# Nonpolar side chains at a nanobody interface with a bacterial 5'-nucleotidase

A mostly nonpolar surface offers a binder few hydrogen bonds or charges to pair with, so recognition depends largely on burying greasy side chains that fit. The site examined here, on a bacterial 5'-nucleotidase, posed this problem to a 113-residue nanobody. All structures and binding effects were computed rather than measured, and they may be mistaken.

Target sequence: MKKILLTNDDGYHAKGIKALEQALEKMAEIYVVAPKHEKSACSQCITITAPLRAEKIKGKEGRHYRIDDGTPSDCVYLAINELFKHVSFDLVISGINLGSNMGEDTIYSGTVAGAIEGTIQGVPSIAISQILSNKIKHSLKF

Starting nanobody: QVQLQESGGGLVQPGGSLRLSCAASGTIYNSLVMGWYRQAPGKERELVASIIAGIFTLYAESVEGRFTISRDNVKNTLYLQMNSLKPEDTAMYYCRDGLSGSWGQGTQVTVSS

Residues were numbered sequentially along each chain, without an antibody numbering scheme. The site comprised a helical face (A19, L20, A23, L24), strand residues (I4, L91, I93, I126, I128) and loop residues including K2, M27, A28, D90 and I96. Each variant was made from, and compared with, the best design so far, termed the incumbent.

## I52Q/F56K

In the binder's CDR2, I52 lay against target L24 and I93, and F56 against L91. Replacing both brought a large predicted loss, and no reliable binding mode emerged. An amide and a charged amine were probably poor partners for these hydrocarbon side chains.

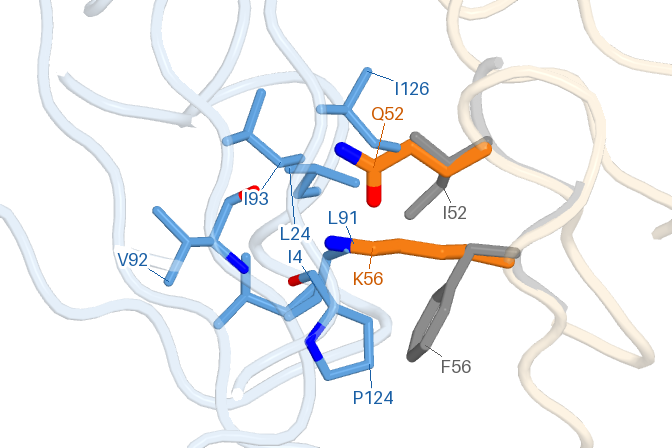
I52Q/F56K laid onto the incumbent's pose near target L24, L91 and I93, with old side chains gray, new ones orange and target residues blue. The close-ups each come from a single predicted structure, whose polar contacts are dashed; only those that persist from model to model count as bonds in the text.

## I52L/L99Y

Binder I52 rested on target L24 and I93, while L99 in CDR3 met A19 and I96. This variant was predicted to bind far more weakly and could not be placed with confidence. Leucine's different branching or tyrosine's bulk may have spoiled the fit.

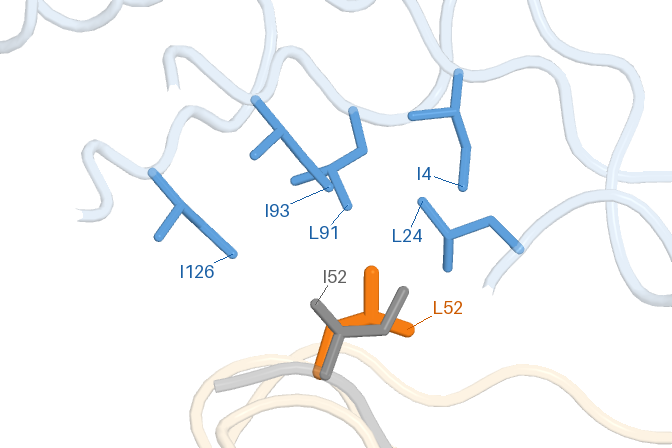
I52L laid onto the incumbent's pose beside target L24 and I93.

## I52V/G98I

I52V shortened the side chain facing target L24 and I93, and G98I added one where the binder's CDR3 only grazed A23. The pair was predicted to bind more tightly and became the incumbent. In a shifted pose, I98 settled against A23 while V52 only brushed its partners; binder L58 gained target A28, and binder S50 drew back from M27. Covering the small A23 plausibly outweighed the looser contact at position 52.

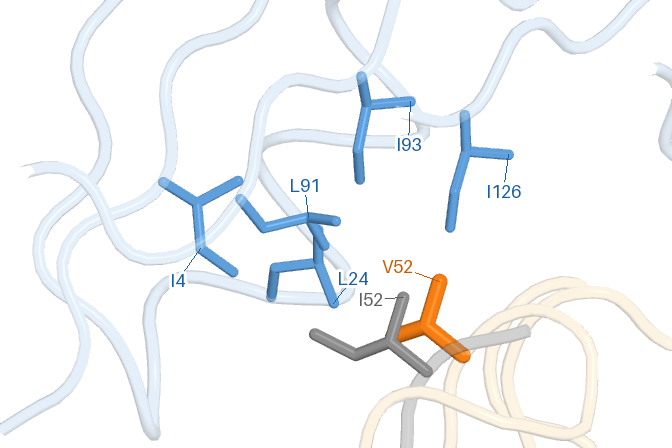
I52V beside target L24 and I93.

## L32I/I98L

In the new incumbent, L32 of CDR1 touched target I96 and I128, and I98 touched A23. Swapping each for its isomer gave a predicted gain, and both replacements were retained. I32 met I128 and K137, while L98 stayed on A23. With size and polarity unchanged, shape was the likely cause, although the contacts did not reveal which replacement mattered.

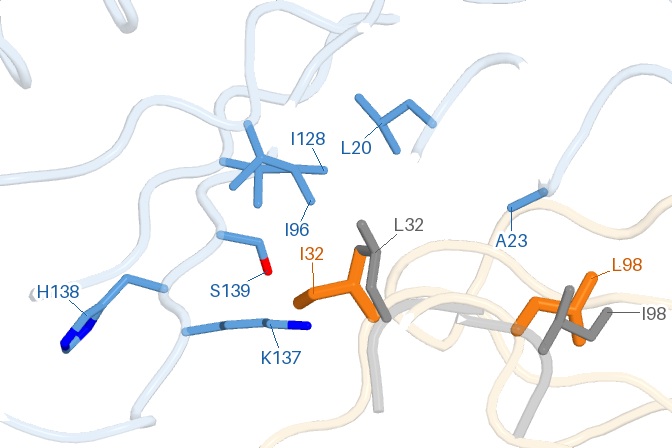
L32I/I98L among target A23, I96, I128 and K137.

## I32V/A53G

Binder I32 contacted target I128 and K137, and A53 in CDR2 contacted I126. With both trimmed, the design was predicted to bind more weakly. V32 kept the same partners, but G53 scarcely reached I126. Each replacement removed a carbon, probably leaving less nonpolar surface buried, and glycine may also have loosened the loop.

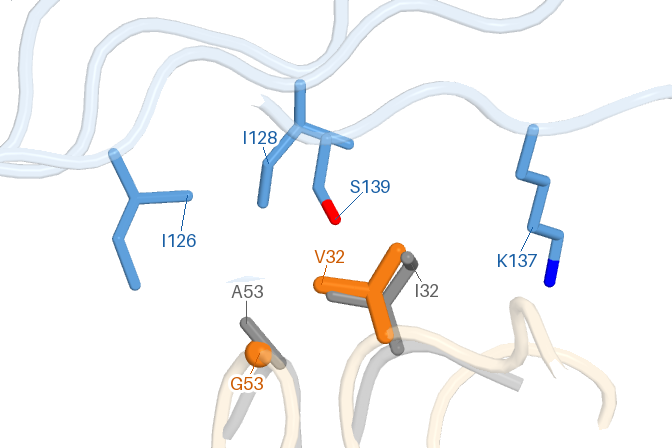
I32V/A53G near target I126, I128 and K137.

## I55V/L99I

Binder I55 in CDR2 leaned on target K141, and L99 now rested on A19. The replacements produced a predicted gain and were carried forward. I99 spanned A19, L20 and I96, binder V33 picked up L24, and V55 left K141 for a faint contact with I126. Isoleucine's branch near the backbone may have filled the space between helix and loop better, though its effect was not isolated.

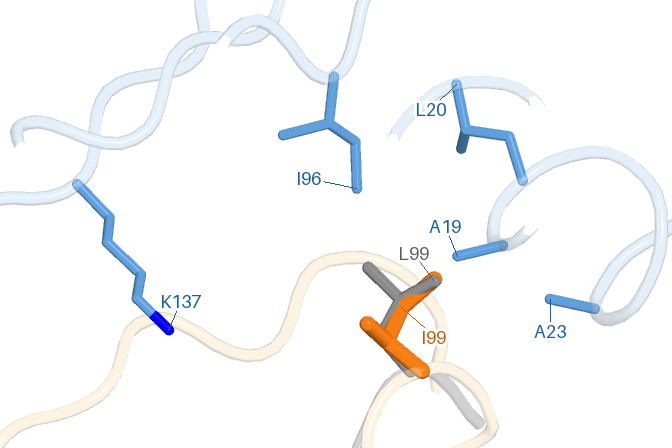
L99I beside target A19, L20 and I96.

## I28T/N30D

Neither I28 nor N30 in CDR1 had a persistent partner on the target. Predicted binding was essentially unchanged, so the incumbent stood. T28 skimmed target I136, D30 skimmed S139, and binder F56 gained I4. Both CDR1 positions probably remained exposed enough for water to accommodate polar groups.

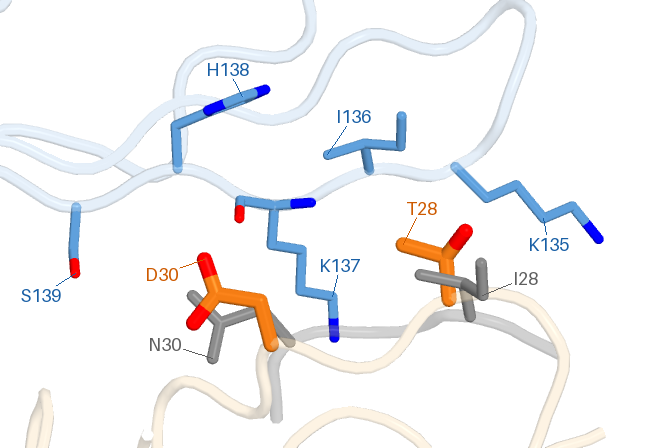
I28T/N30D near target I136 and S139.

## I28T/A53L

Here the replacement of the unengaged binder I28 was combined with enlargement of A53, which sat against target I126. The result was neither a predicted gain nor a loss, and the variant was set aside. T28 found no partner, whereas L53 reached I126, I128 and S139, and binder F56 again met I4. The contacts did not explain why this wider coverage brought no benefit.

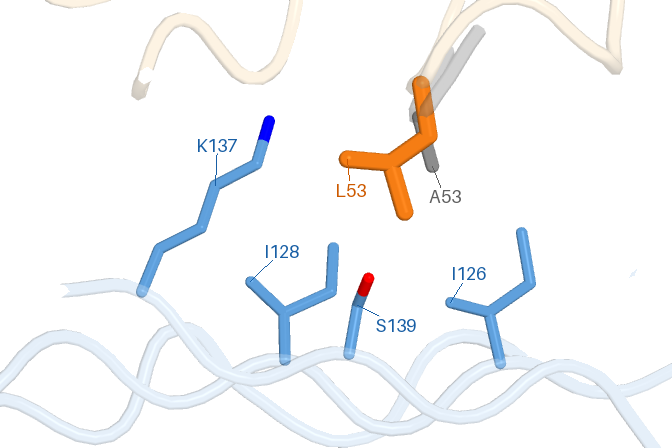
A53L beside target I126, I128 and S139.

## V33M/L98F

Binder V33 in CDR1 covered target A23 and L24, and L98 also bore on A23. A large predicted loss followed their enlargement. The pose moved: M33 met A19, L20, A23 and I96, F98 met Q22 and A23, and binder S50 formed a hydrogen bond to the A23 backbone. However, binder F56 and L58 lost K2, and A53 traded I126 for I128. Extra bulk against the helix probably levered CDR2 out of position.

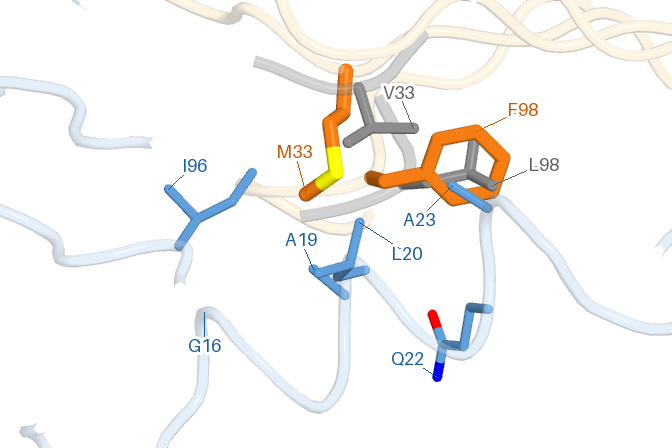
V33M/L98F near target A19, Q22 and A23, with the earlier binder laid onto the new pose.

## S50Y/F56L

In CDR2, S50 lightly touched target M27, while F56 lay across K2, D90 and L91. The variant was predicted to bind much more weakly, with no dependable placement on the target. Tyrosine may have crowded M27, or leucine may have failed to substitute for the flat ring.

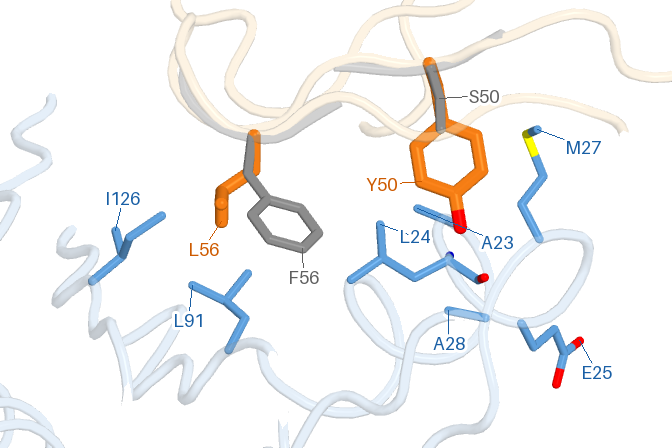
S50Y/F56L laid onto the incumbent's pose near target M27 and L91.

## A53G/L98Y

These replacements removed the binder methyl group on target I126 and put a phenol in place of the leucine on A23. The predicted loss was large. In an altered pose, Y98 met A19, Q22 and A23, and G53 made a backbone hydrogen bond to S139. Despite new contacts elsewhere, binder V33 lost A23 and L24, and F56 lost K2. The resemblance to V33M/L98F suggested that a ring at position 98 displaced the binder, although A53G may have contributed.

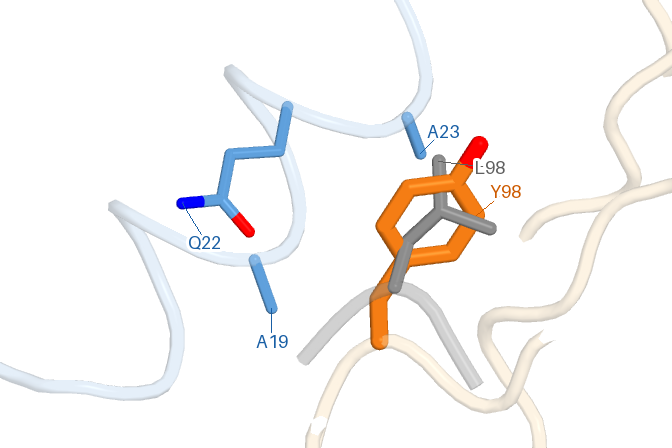
L98Y near target A19, Q22 and A23, with the earlier binder laid onto the new pose.

## S50E/F56L

Binder S50, at the edge of target M27, became glutamate, and F56, on K2, D90 and L91, became leucine. This design was predicted to bind far more weakly. The binder shifted, bringing E50 against M27, L56 against K2, I4 and L91, and its Y29 against Q130. A carboxylate beside methionine would shed water without gaining a countercharge, but the missing ring was an equally plausible cause.

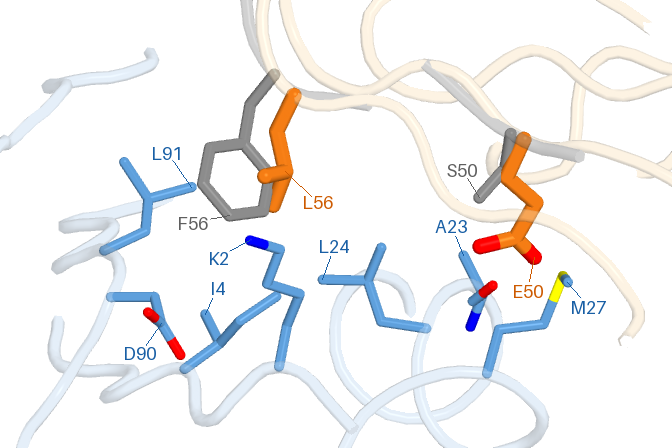
S50E/F56L among target K2, I4, M27 and L91.

## N30E/I32F

Binder N30 had no lasting contact, and I32 now lay on target I96 and I128. Predicted binding stayed about level, and the incumbent was kept. F32 held the same partners, while E30 approached K137 only marginally. Position 32 apparently had room for a ring but drew no clear advantage from it.

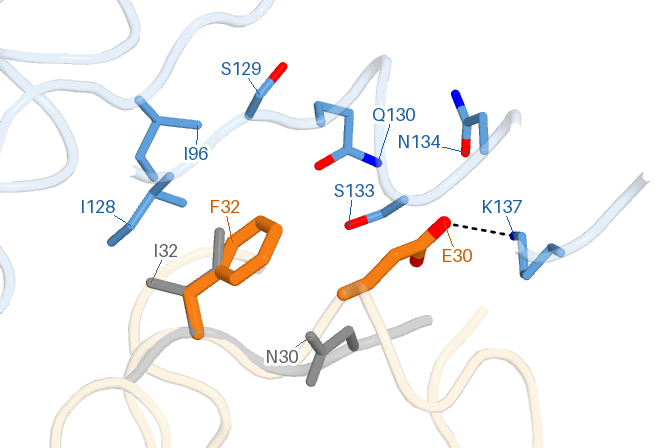
N30E/I32F near target I96, I128 and K137.

## I28T/I99A

Binder I28 made no stable contact, whereas I99 bridged target A19, L20 and I96. The pair caused a large predicted loss and left the binding mode uncertain. Because I28T had appeared in two neutral variants, I99A was the likelier cause: a methyl group could hardly fill the space that isoleucine had occupied.

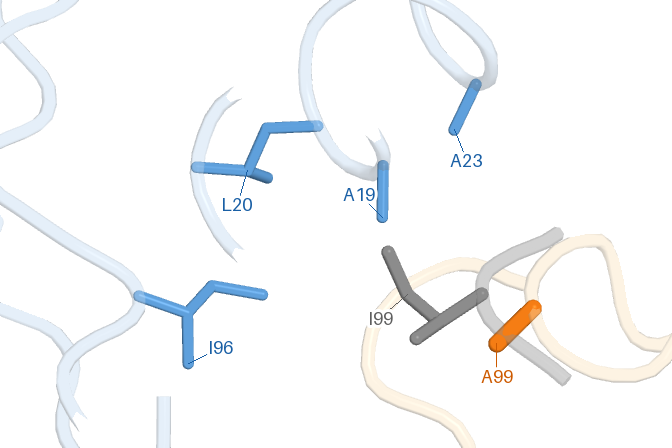
I99A laid onto the incumbent's pose beside target A19, L20 and I96.

## N30V/F56D

Binder N30 was free of the target, and F56 covered K2, D90 and L91. Much weaker binding was predicted, and the complex could not be modelled convincingly. Position 30 had tolerated other replacements, which pointed to F56D. Aspartate would have stripped the nonpolar cover from L91 and placed a negative charge near D90.

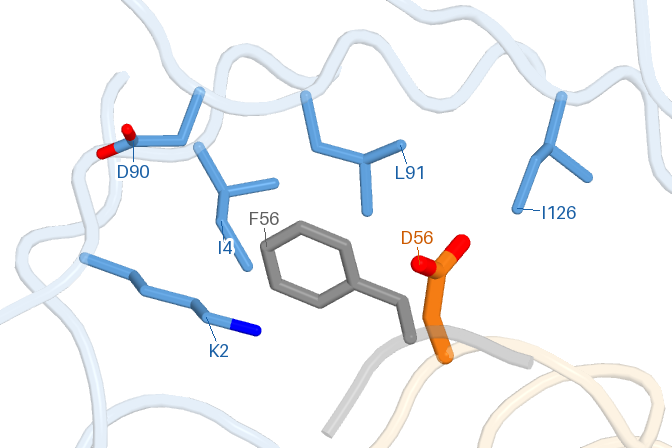
F56D laid onto the incumbent's pose near target K2, D90 and L91.

## The final design

The best design overall arose from the I55V/L99I variant and differed from the start by L32I/I52V/I55V/G98L/L99I. It was predicted to bind far more tightly than the starting nanobody, with a confidently modelled interface.

Final sequence: QVQLQESGGGLVQPGGSLRLSCAASGTIYNSIVMGWYRQAPGKERELVASIVAGVFTLYAESVEGRFTISRDNVKNTLYLQMNSLKPEDTAMYYCRDLISGSWGQGTQVTVSS

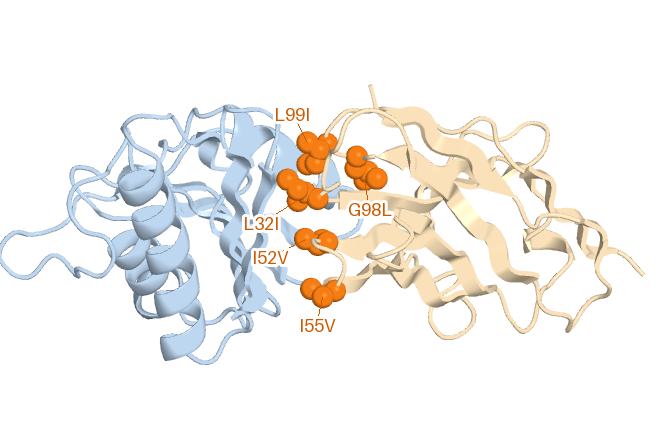
The final complex, with the target pale blue, the binder pale orange and side chains that differ from the start as orange spheres.

## What the target favored

The predictions favored medium-sized aliphatic side chains against the helix: binder V33 on target A23 and L24, L98 on A23, and I99 across A19, L20 and I96. Beside these, I32 covered I96 and I128, and A53 covered I126; both positions accepted larger nonpolar residues without predicted benefit. At the other end of the site, framework L47 and CDR2 L58 lay on M27, with L58 also reaching K2 and A28. The ring of F56 covered K2, D90 and L91, and every variant lacking it showed a large predicted loss. Valine served at positions 52 and 55, while 28 and 30 tolerated polar residues.

The predictions argued against rings at 98 or 99, added bulk at 33, large or charged residues at 50, and truncation at 53 or 99. Because replacements always came in pairs, these assignments remained inferences. On the whole, the models favored close nonpolar fit over additional contacts that came at the expense of existing ones.